# Shaping a minibinder against chorismate pyruvate-lyase

The starting design was a 73-residue minibinder with three helices, set against chorismate pyruvate-lyase from Pseudomonadota. All structures and effects on binding described here were computed, and none was measured in a laboratory.

Target sequence: MSHPALTQLRALRYYDEIPELDAQLRDWLLLEDSMTRRFEQQGKRVTVTLIREDFVNRDEIAQEAALLPVDERYWLREILLCADDEPWLAGRTVVPASTLCGPELALQNLGKTPLGRYLFTSSTLTRDFIEIGKHAELWGRRSRLRLSGKPLLLTELFLPASPLY

Starting binder sequence: SDYEEGAELVKTERDFERIQDDFNYGKGGYEKDARDRSLSRRDRAMARVFLSHAEQFFAAVQRHWRRYQRARR

Predicted structure:
């Protein structure tokens, strides 16, 4: 039913605190700037494979629910971020409906537009926290971000072809 | 506006410089996509919409930052 990479992303287990990371892992996993920009800086053409965009109920985001405000529905976006057509990252974004007001209404229309380009250009962006996770040999991260103070959760799984490995 | 409300979170010169750099990068990307004939008509149109959002937000940030700097003197 779900894309295999998103199944692995949802299986991430998060450390209580940021683990000891070698320099390359730290540079990628703790990046505060746009991951889309970072991929392009590797000389790559960045594209999005859209897996899912839809409103879902809270029960469909159970693993994220405690990290976000209670709401009647959430915008769920699942994608692969590809470098020269090779998937480097699986992304899962959960946006409470209450965040989708004003300029952030545009988040529902991203489609194949890279989220990182939007996040860094259309609102003041802050990060409440970042968690580092792992599933098998794959690294991931999860952050609660705020767009002009309004929260969303972004989870990212770095796939085997990416530069982390 | 909602853009002005978000812009009011900018408190330091570092905040402003980061937003300016992000804006310049994102603007370039949206402009490239808007002219990319390998993309669908919808994708090109959405790039123009997102460019407009970015321009409106950055304009609000510039207005706020000028006011903020004057108020700090």
């Amino acid at each position: 039913m779900s894309h295999p990479a998103l199944t692995q992303l949802r299986a991430l287990r998060y450390y209580d605190e940021i683990p000891e990371l070698d320099a390359q892992l730290r540079d990628w996993l703790l990046l505060e700037d746009s991951m889309t920009r970072r991929f392009e800086q590797q000389g790559k053409r960045v594209t999005v494979t859209l897996i899912r965009e839809d409103f879902v109920n809270r029960d469909e985001i159970a693993q994220e629910a405690a990290l976000l405000p209670v709401d009647e529905r959430y915008w769920l976006r699942e994608i692969l971020l590809c470098a020269d057509d090779e998937p480097w990252l699986a992304g899962r974004t959960v946006v409470p409906a209450s965040t989708l007001c004003g300029p952030e209404l545009a988040l529902q229309n991203l489609g194949k537009t890279p989220l990182g380009r939007y996040l860094f250009t259309s609102s003041t962006l802050t990060r409440d926290f970042i968690e580092i996770g792992k599933h098998a040999e794959l690294w991931g991260r999860r952050s609660r971000l705020r767009l002009s103070g309004k929260p969303l959760l972004l989870t990212e799984l770095f796939l085997p072809a990416s530069p982390l490995y | 506006s909602d853009y002005e409300e978000g812009a009011e979170l900018v408190k330091t010169e570092r905040d402003f410089e980061r937003i300016q750099d992000d804006f310049n990068y994102g603007k370039g990307g949206y402009e490239k996509d808007a002219r990319d004939r390998s993309l669908s008509r919808r994708d090109r149109a959405m790039a123009r919409v997102f460019l407009s959002h970015a321009e409106q937000f950055f304009a609000a940030v510039q207005r706020h930052w000028r006011r903020y700097q004057r108020a700090r003197r």

The binder's second helix faced a charged patch: its Asp21 and Asp22 formed salt bridges with target Arg37, its Tyr25 hydrogen-bonded to target Glu40, and its Tyr30 and Asp33 engaged target Arg117. On the third helix, Phe50 lay against target Ala106, Leu110, Thr113 and Tyr118, while Phe57 covered the target stretch from Thr121 to Thr124. The first helix met the target loops bearing Thr124 and Ser148.

Each candidate was made from, and compared with, the best design so far, called the template.

## 1. Gly6 to Tyr and Phe57 to Asn

Mutating Gly6 to Tyr and Phe57 to Asn left predicted binding about the same, and the template was retained. Tyr6 rested on target Thr124 and Ser148, exchanging glycine's backbone hydrogen bond to Thr124 for a bond to the Ser148 backbone. Asn57 traded broad aromatic packing for hydrogen bonds along target Thr121 to Ser123. Gains and losses may have cancelled.

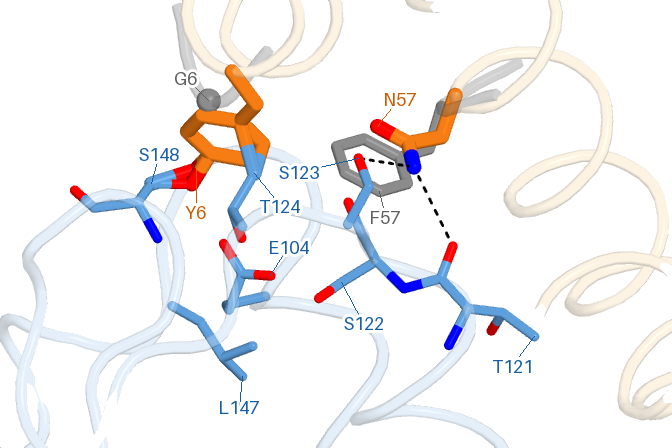
Gly6 to Tyr and Phe57 to Asn near target Ser122, Thr124 and Ser148, with old side chains gray, new ones orange and target residues blue. Each close-up shows one of several predicted models, with close polar atoms joined by dashes; the text follows the consensus of the predictions, so the two can differ.

## 2. Tyr25 to Gln and Phe50 to Tyr

The candidate with Tyr25 to Gln and Phe50 to Tyr was predicted to bind worse. It could not be placed reliably on the target, so its contacts offered no explanation. One mutation removed a ring from target Arg37 and Glu40, and the other added a hydroxyl to a ring that had occupied a largely nonpolar patch. Either could have been costly.

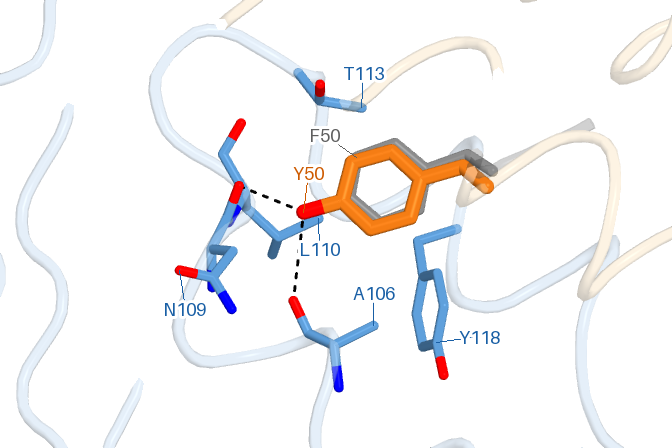
Phe50 to Tyr among target Ala106, Leu110, Thr113 and Tyr118.

## 3. Gly6 to Gln

On its own, Gly6 to Gln was predicted to stabilize the complex, and this candidate became the template. Gln6, in the first helix, preserved the backbone hydrogen bond to target Thr124 and added packing against target Ser123 and Ser148. That reach, perhaps helped by glutamine's greater preference for helices, apparently outweighed the packing lost at binder Asp2, Leu9 and Phe57.

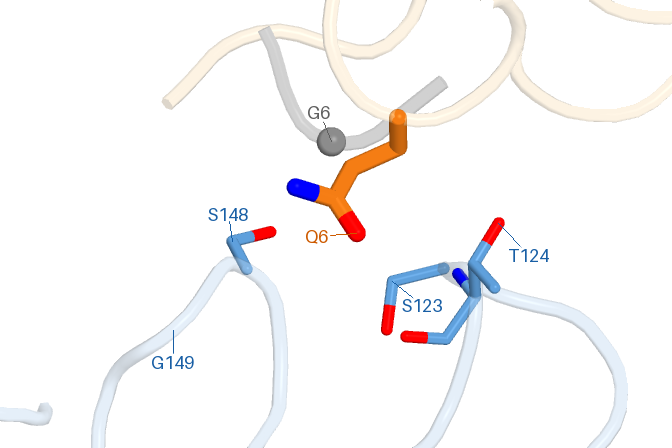
Gly6 to Gln beside target Ser123, Thr124 and Ser148.

## 4. Tyr25 to His

With Tyr25 to His, the candidate came out far behind in the prediction. Tyr25 had packed against and hydrogen-bonded to target Arg37 and Glu40. The binder now sat differently, with His25 against target Ser148. Because the whole arrangement changed, the result said little about how histidine would suit the original site.

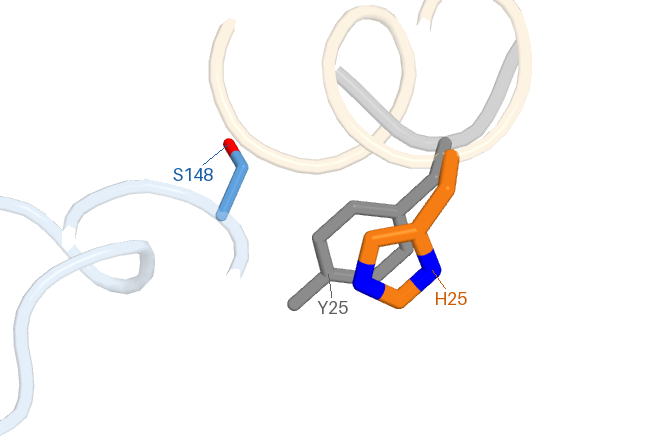
Tyr25 to His near target Ser148, with the template overlaid on the candidate's pose.

## 5. Asp22 to Asn and Gly29 to Ala

Combining Asp22 to Asn with Gly29 to Ala gave a design predicted to bind more tightly, and both mutations were carried forward. Asn22 replaced the salt bridge to target Arg37 with a hydrogen bond and stayed against target Phe120. Ala29 packed against target Arg117, which glycine had only grazed, and may also have steadied the second helix. Elsewhere, binder Gln6, His53 and Ala54 gained contacts. Neither mutation was tested alone, so the credit belonged to the pair.

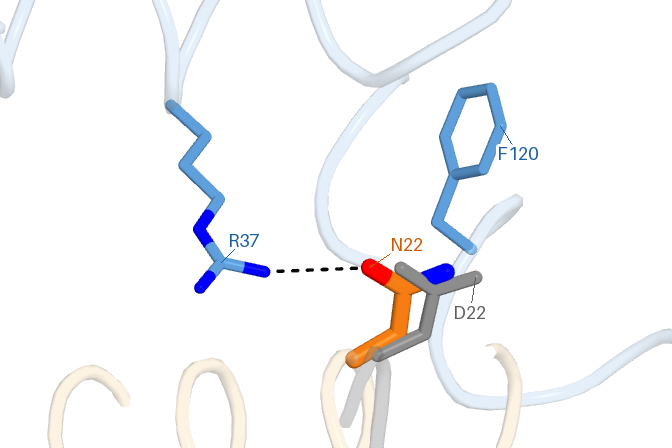
Asp22 to Asn beside target Arg37 and Phe120.

## 6. Tyr3 to Leu and Met46 to Gln

Tyr3 to Leu with Met46 to Gln came out level in the prediction and was not adopted. Leu3, in the binder's opening loop, leaned on target Pro103 as tyrosine had. In the third helix, Gln46 swapped packing against target Asn109 for hydrogen bonds to the backbone of Asn109 and Leu110. Such bonds replace bonds to water, which may have limited their benefit.

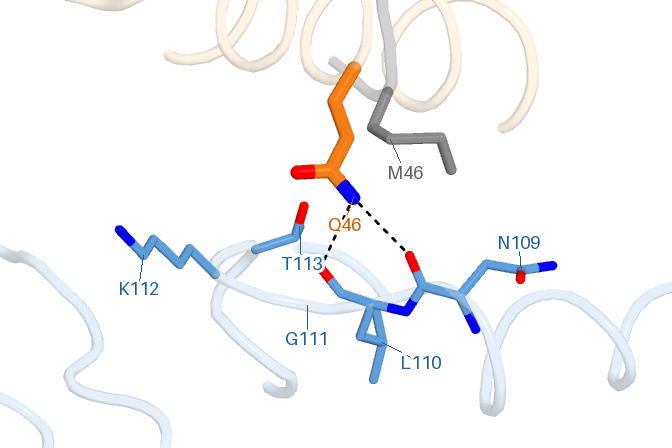
Met46 to Gln near target Asn109 and Leu110.

## 7. Tyr25 to Glu and Ala29 to Asp

Together, Tyr25 to Glu and Ala29 to Asp were predicted to destabilize the complex severely. Asp29 formed a salt bridge with target Arg117, but both new carboxylates lay close to target Glu40, and the tyrosine's packing and hydrogen bond disappeared. Repulsion probably contributed: a patch containing arginines can still be a poor place for extra acids.

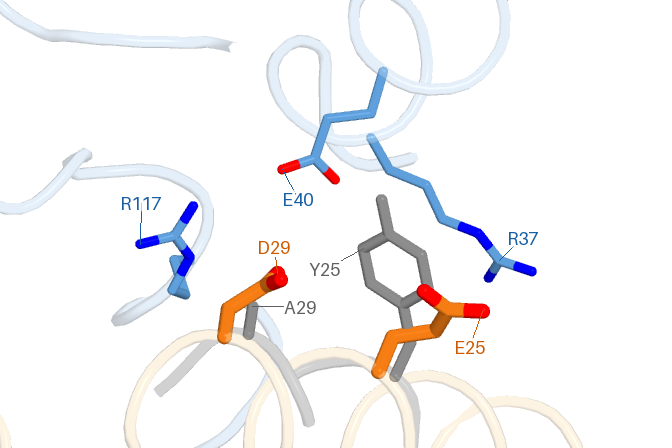
Tyr25 to Glu and Ala29 to Asp facing target Arg37, Glu40 and Arg117.

## 8. Asp21 to Tyr and Ala54 to Ser

The candidate carrying Asp21 to Tyr and Ala54 to Ser was expected to be a much weaker binder. Tyr21 lay against target Arg37 but could not pair with its charge, and the salt bridge from binder Arg18 to target Asp33 also vanished. Ser54 kept alanine's contacts and added a hydrogen bond to the backbone of target Thr121. The lost charge pairs seemed the likelier cause, although the mutations were not separated.

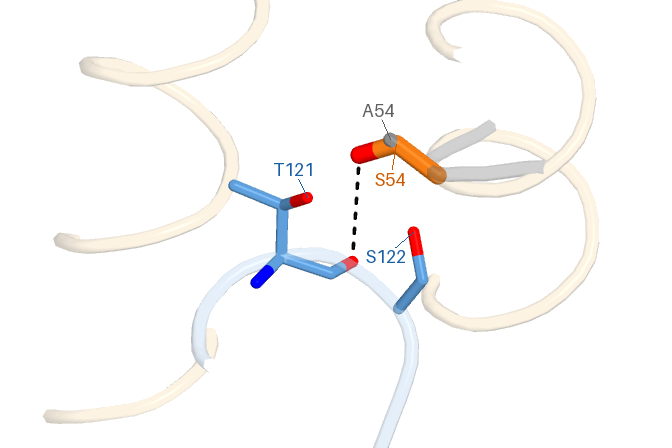
Ala54 to Ser beside target Thr121 and Ser122.

## 9. Gln6 to Lys and Phe50 to Met

After Gln6 to Lys and Phe50 to Met, the design was predicted to bind more weakly. Lys6 gained a salt bridge with target Glu104 but left target Ser123 and Ser148. Met50 held on to target Leu110 and Thr113 while losing Ala106, Asn109 and Tyr118. A flexible chain plausibly covered this patch less well than a broad ring, though the lysine may have shared the blame.

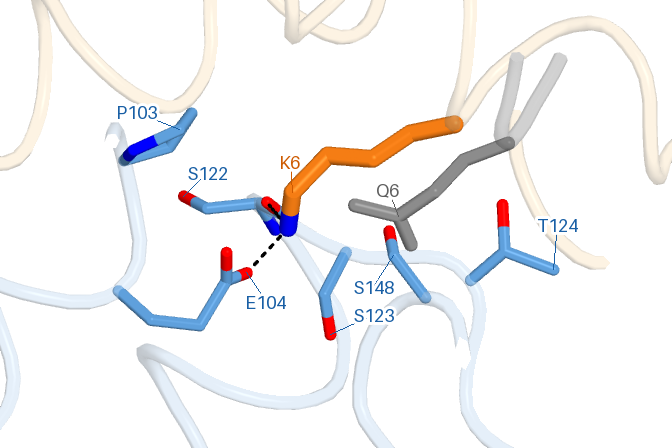
Gln6 to Lys near target Pro103, Glu104, Thr124 and Ser148.

## 10. His53 to Leu

Changing His53 to Leu made no appreciable difference to predicted binding, so histidine stayed. It had rested on target Ala106 from the third helix, whereas leucine only brushed target Ala106, Tyr118 and Ser122. Binder Met46 also lost its contact with target Asn109. These peripheral contacts appeared to contribute little.

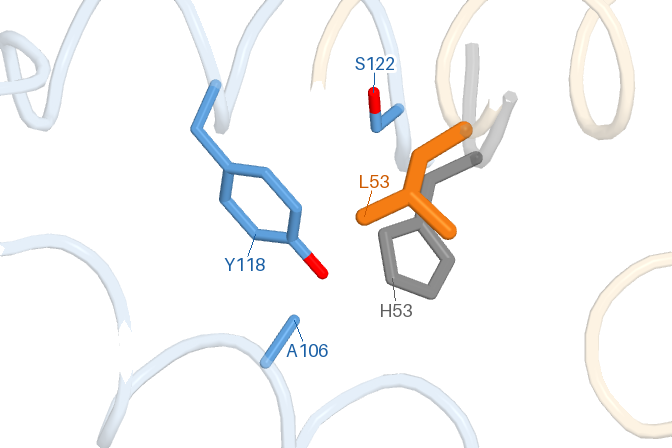
His53 to Leu near target Ala106, Tyr118 and Ser122.

## 11. Phe50 to Tyr and Phe57 to Gln

The pairing of Phe50 to Tyr and Phe57 to Gln came out behind in the prediction. Tyr50 retained most of the ring's packing and hydrogen-bonded to the target backbone at Ala106, Asn109 and Leu110. Gln57 bonded to target Ser122 and Ser123 but covered less of that stretch. The new hydrogen bonds may not have repaid the cost of stripping water from polar groups.

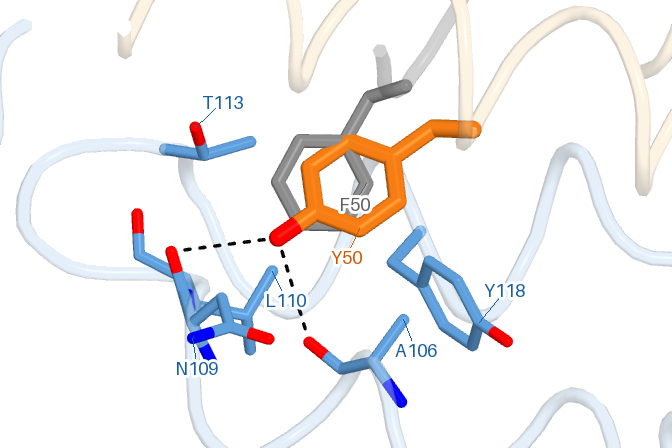
Phe50 to Tyr with target Ala106, Asn109, Leu110, Thr113 and Tyr118.

## 12. Ala7 to Leu and Tyr25 to His

With Ala7 to Leu and Tyr25 to His, the candidate was expected to be a stronger binder, and it became the template. His25 packed against target Arg37 and kept the hydrogen bond to target Glu40. Ala7 had scarcely reached target Thr124, and Leu7 made no consistent target contact. Binder Asp33 gained a salt bridge with target Arg45, and binder Glu5 and Tyr30 gained packing, while Phe50 and Phe57 lost some.

The same histidine had fared very poorly in candidate 4, without Leu7, Asn22 and Ala29, so its effect seemed to depend on the surrounding sequence. Contacts at the mutated positions did not explain the gain.

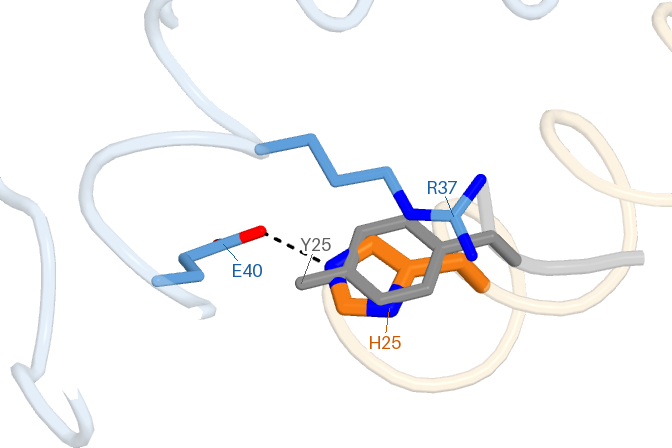
Tyr25 to His beside target Arg37 and Glu40.

## 13. Ala29 to Tyr and Tyr30 to Leu

Introducing Ala29 to Tyr and Tyr30 to Leu produced a design predicted to bind far worse. Tyr29 reached target Glu40 as well as Arg117, while Leu30 kept target Arg117 but lost Thr113. The salt bridge from binder Asp33 to target Arg45 also went. Extra bulk at position 29, loss of the ring at 30, or both may have spoiled the fit around Arg117.

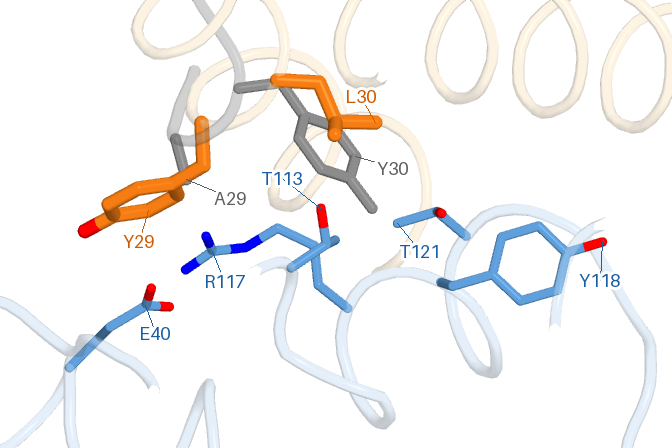
Ala29 to Tyr and Tyr30 to Leu near target Glu40, Thr113 and Arg117.

## 14. Asp21 to Arg and Asn22 to Trp

Asp21 to Arg and Asn22 to Trp were jointly predicted to destabilize the complex greatly. No dependable binding arrangement emerged, leaving only the old contacts as a guide. Arginine would put a positive charge where aspartate had paired with target Arg37, and tryptophan might crowd the space that asparagine had occupied by target Arg37 and Phe120.

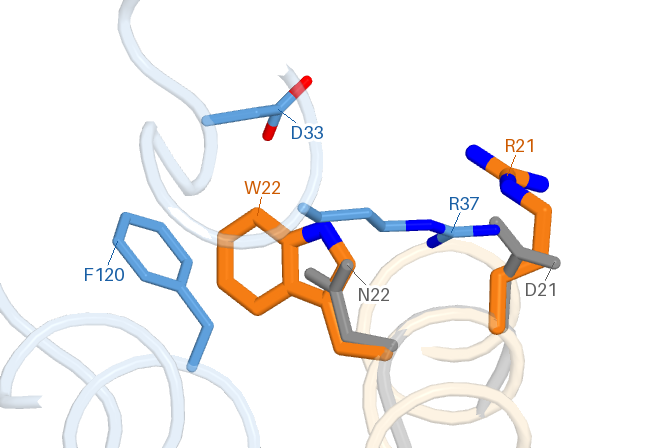
Asp21 to Arg and Asn22 to Trp, overlaid on the template's pose, near target Asp33, Arg37 and Phe120.

## 15. Asp2 to Ala and His25 to Tyr

The candidate with Asp2 to Ala and His25 to Tyr was predicted to bind about as well as the template, which stayed in place. Ala2 touched target Pro103 as aspartate had. Tyr25 kept histidine's contacts and added packing against target Glu40, while binder Asp33 lost its bridge to target Arg45. Either ring seemed acceptable here, suggesting that histidine alone had not driven the gain in candidate 12.

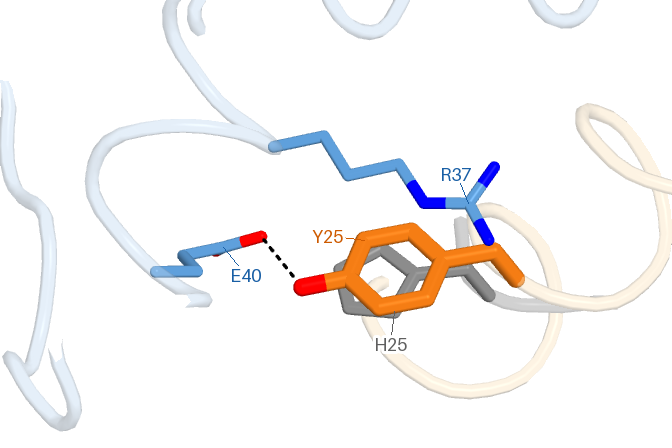
His25 to Tyr beside target Arg37 and Glu40.

## 16. Val10 to Leu and Tyr30 to Gln

Mutating Val10 to Leu and Tyr30 to Gln put the candidate far behind in the prediction, with its position on the target uncertain. Val10, in a binder loop, had only skimmed target Thr124, whereas Tyr30 had lain against target Thr113 and Arg117. Losing that ring was the more plausible cause, consistent with candidate 13, but neither candidate isolated it.

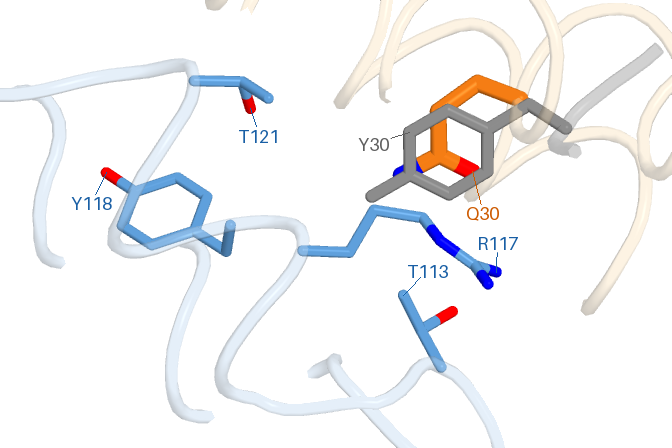
Tyr30 to Gln near target Thr113, Arg117, Tyr118 and Thr121.

## 17. Gly26 to Leu and Phe50 to Ile

A much weaker binder was expected from Gly26 to Leu with Phe50 to Ile. The modelled placement was too uncertain to supply new contacts. Gly26, in the second helix, had lightly touched target Arg117 and Thr121, so leucine may have lacked room. The shorter, branched isoleucine may also have failed to span the target patch around Leu110 and Tyr118.

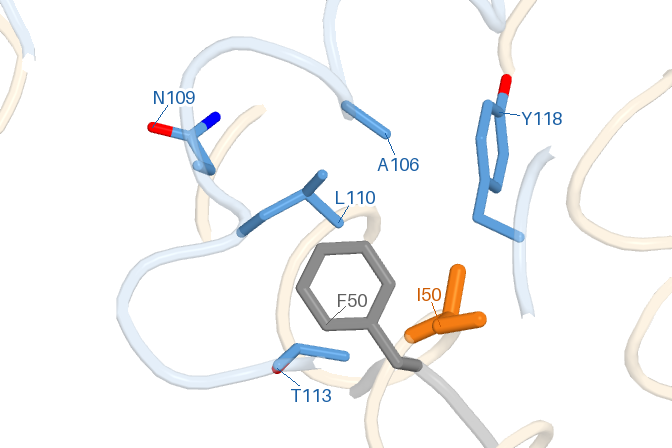
Phe50 to Ile among target Asn109, Leu110, Thr113 and Tyr118.

## 18. Tyr3 to Glu and Asp21 to Asn

With Tyr3 to Glu and Asp21 to Asn, the design was predicted to bind far more weakly. Glu3 lost tyrosine's hold on target Pro103, and Asn21 made only glancing contact with target Arg37 in place of the salt bridge. Binder Glu5 and Gln6 also lost contacts. Asparagine resembles aspartate in size but is neutral, so the result pointed toward a need for charge at position 21, although Glu3 could have contributed.

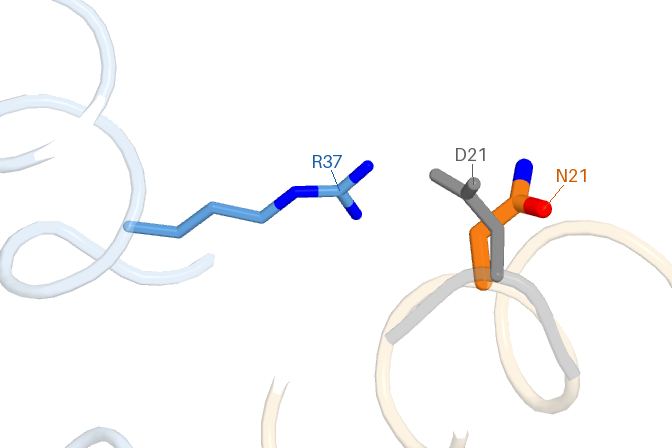
Asp21 to Asn beside target Arg37.

## The best design

Candidate 12 was the best overall and was predicted to bind far better than the starting design, with a confidently modelled interface. It carried Gly6 to Gln, Ala7 to Leu, Asp22 to Asn, Tyr25 to His and Gly29 to Ala.

Final binder sequence: SDYEEQLELVKTERDFERIQDNFNHGKGAYEKDARDRSLSRRDRAMARVFLSHAEQFFAAVQRHWRRYQRARR

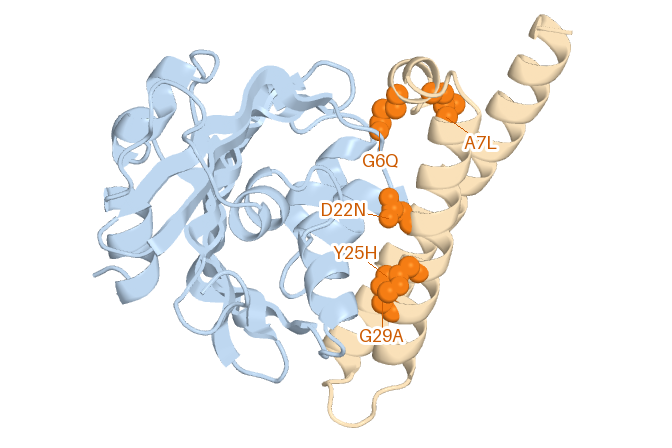
The whole final complex, with the target pale blue, the binder pale orange and side chains that differ from the start as orange spheres.

## What this target wants from a binder

Along the second helix, the predictions favored an acid at binder position 21 to pair with target Arg37, a compact hydrogen-bonding residue at 22, and a polar ring, histidine or tyrosine, at 25 to meet target Glu40. Around target Arg117, they favored small binder residues at 26 and 29, tyrosine at 30 and the retained, though never varied, Asp33.

On the third helix, the favored designs kept phenylalanine at 50, against target Leu110, Thr113 and Tyr118, and at 57, where the evidence was weaker. On the first, glutamine at 6, reaching target Ser123 and Ser148, gave the only predicted gain traced to a single mutation. Binder positions 2, 46 and 53 appeared tolerant.

The predictions disfavored candidates that added acids near target Glu40, removed the negative charge at binder position 21, put bulk at 22, 26 or 29, or replaced binder Tyr30 or Phe50. Trading aromatic packing for hydrogen bonds brought no predicted gain. Most of these preferences came from paired mutations, so they remain inferences about the individual positions.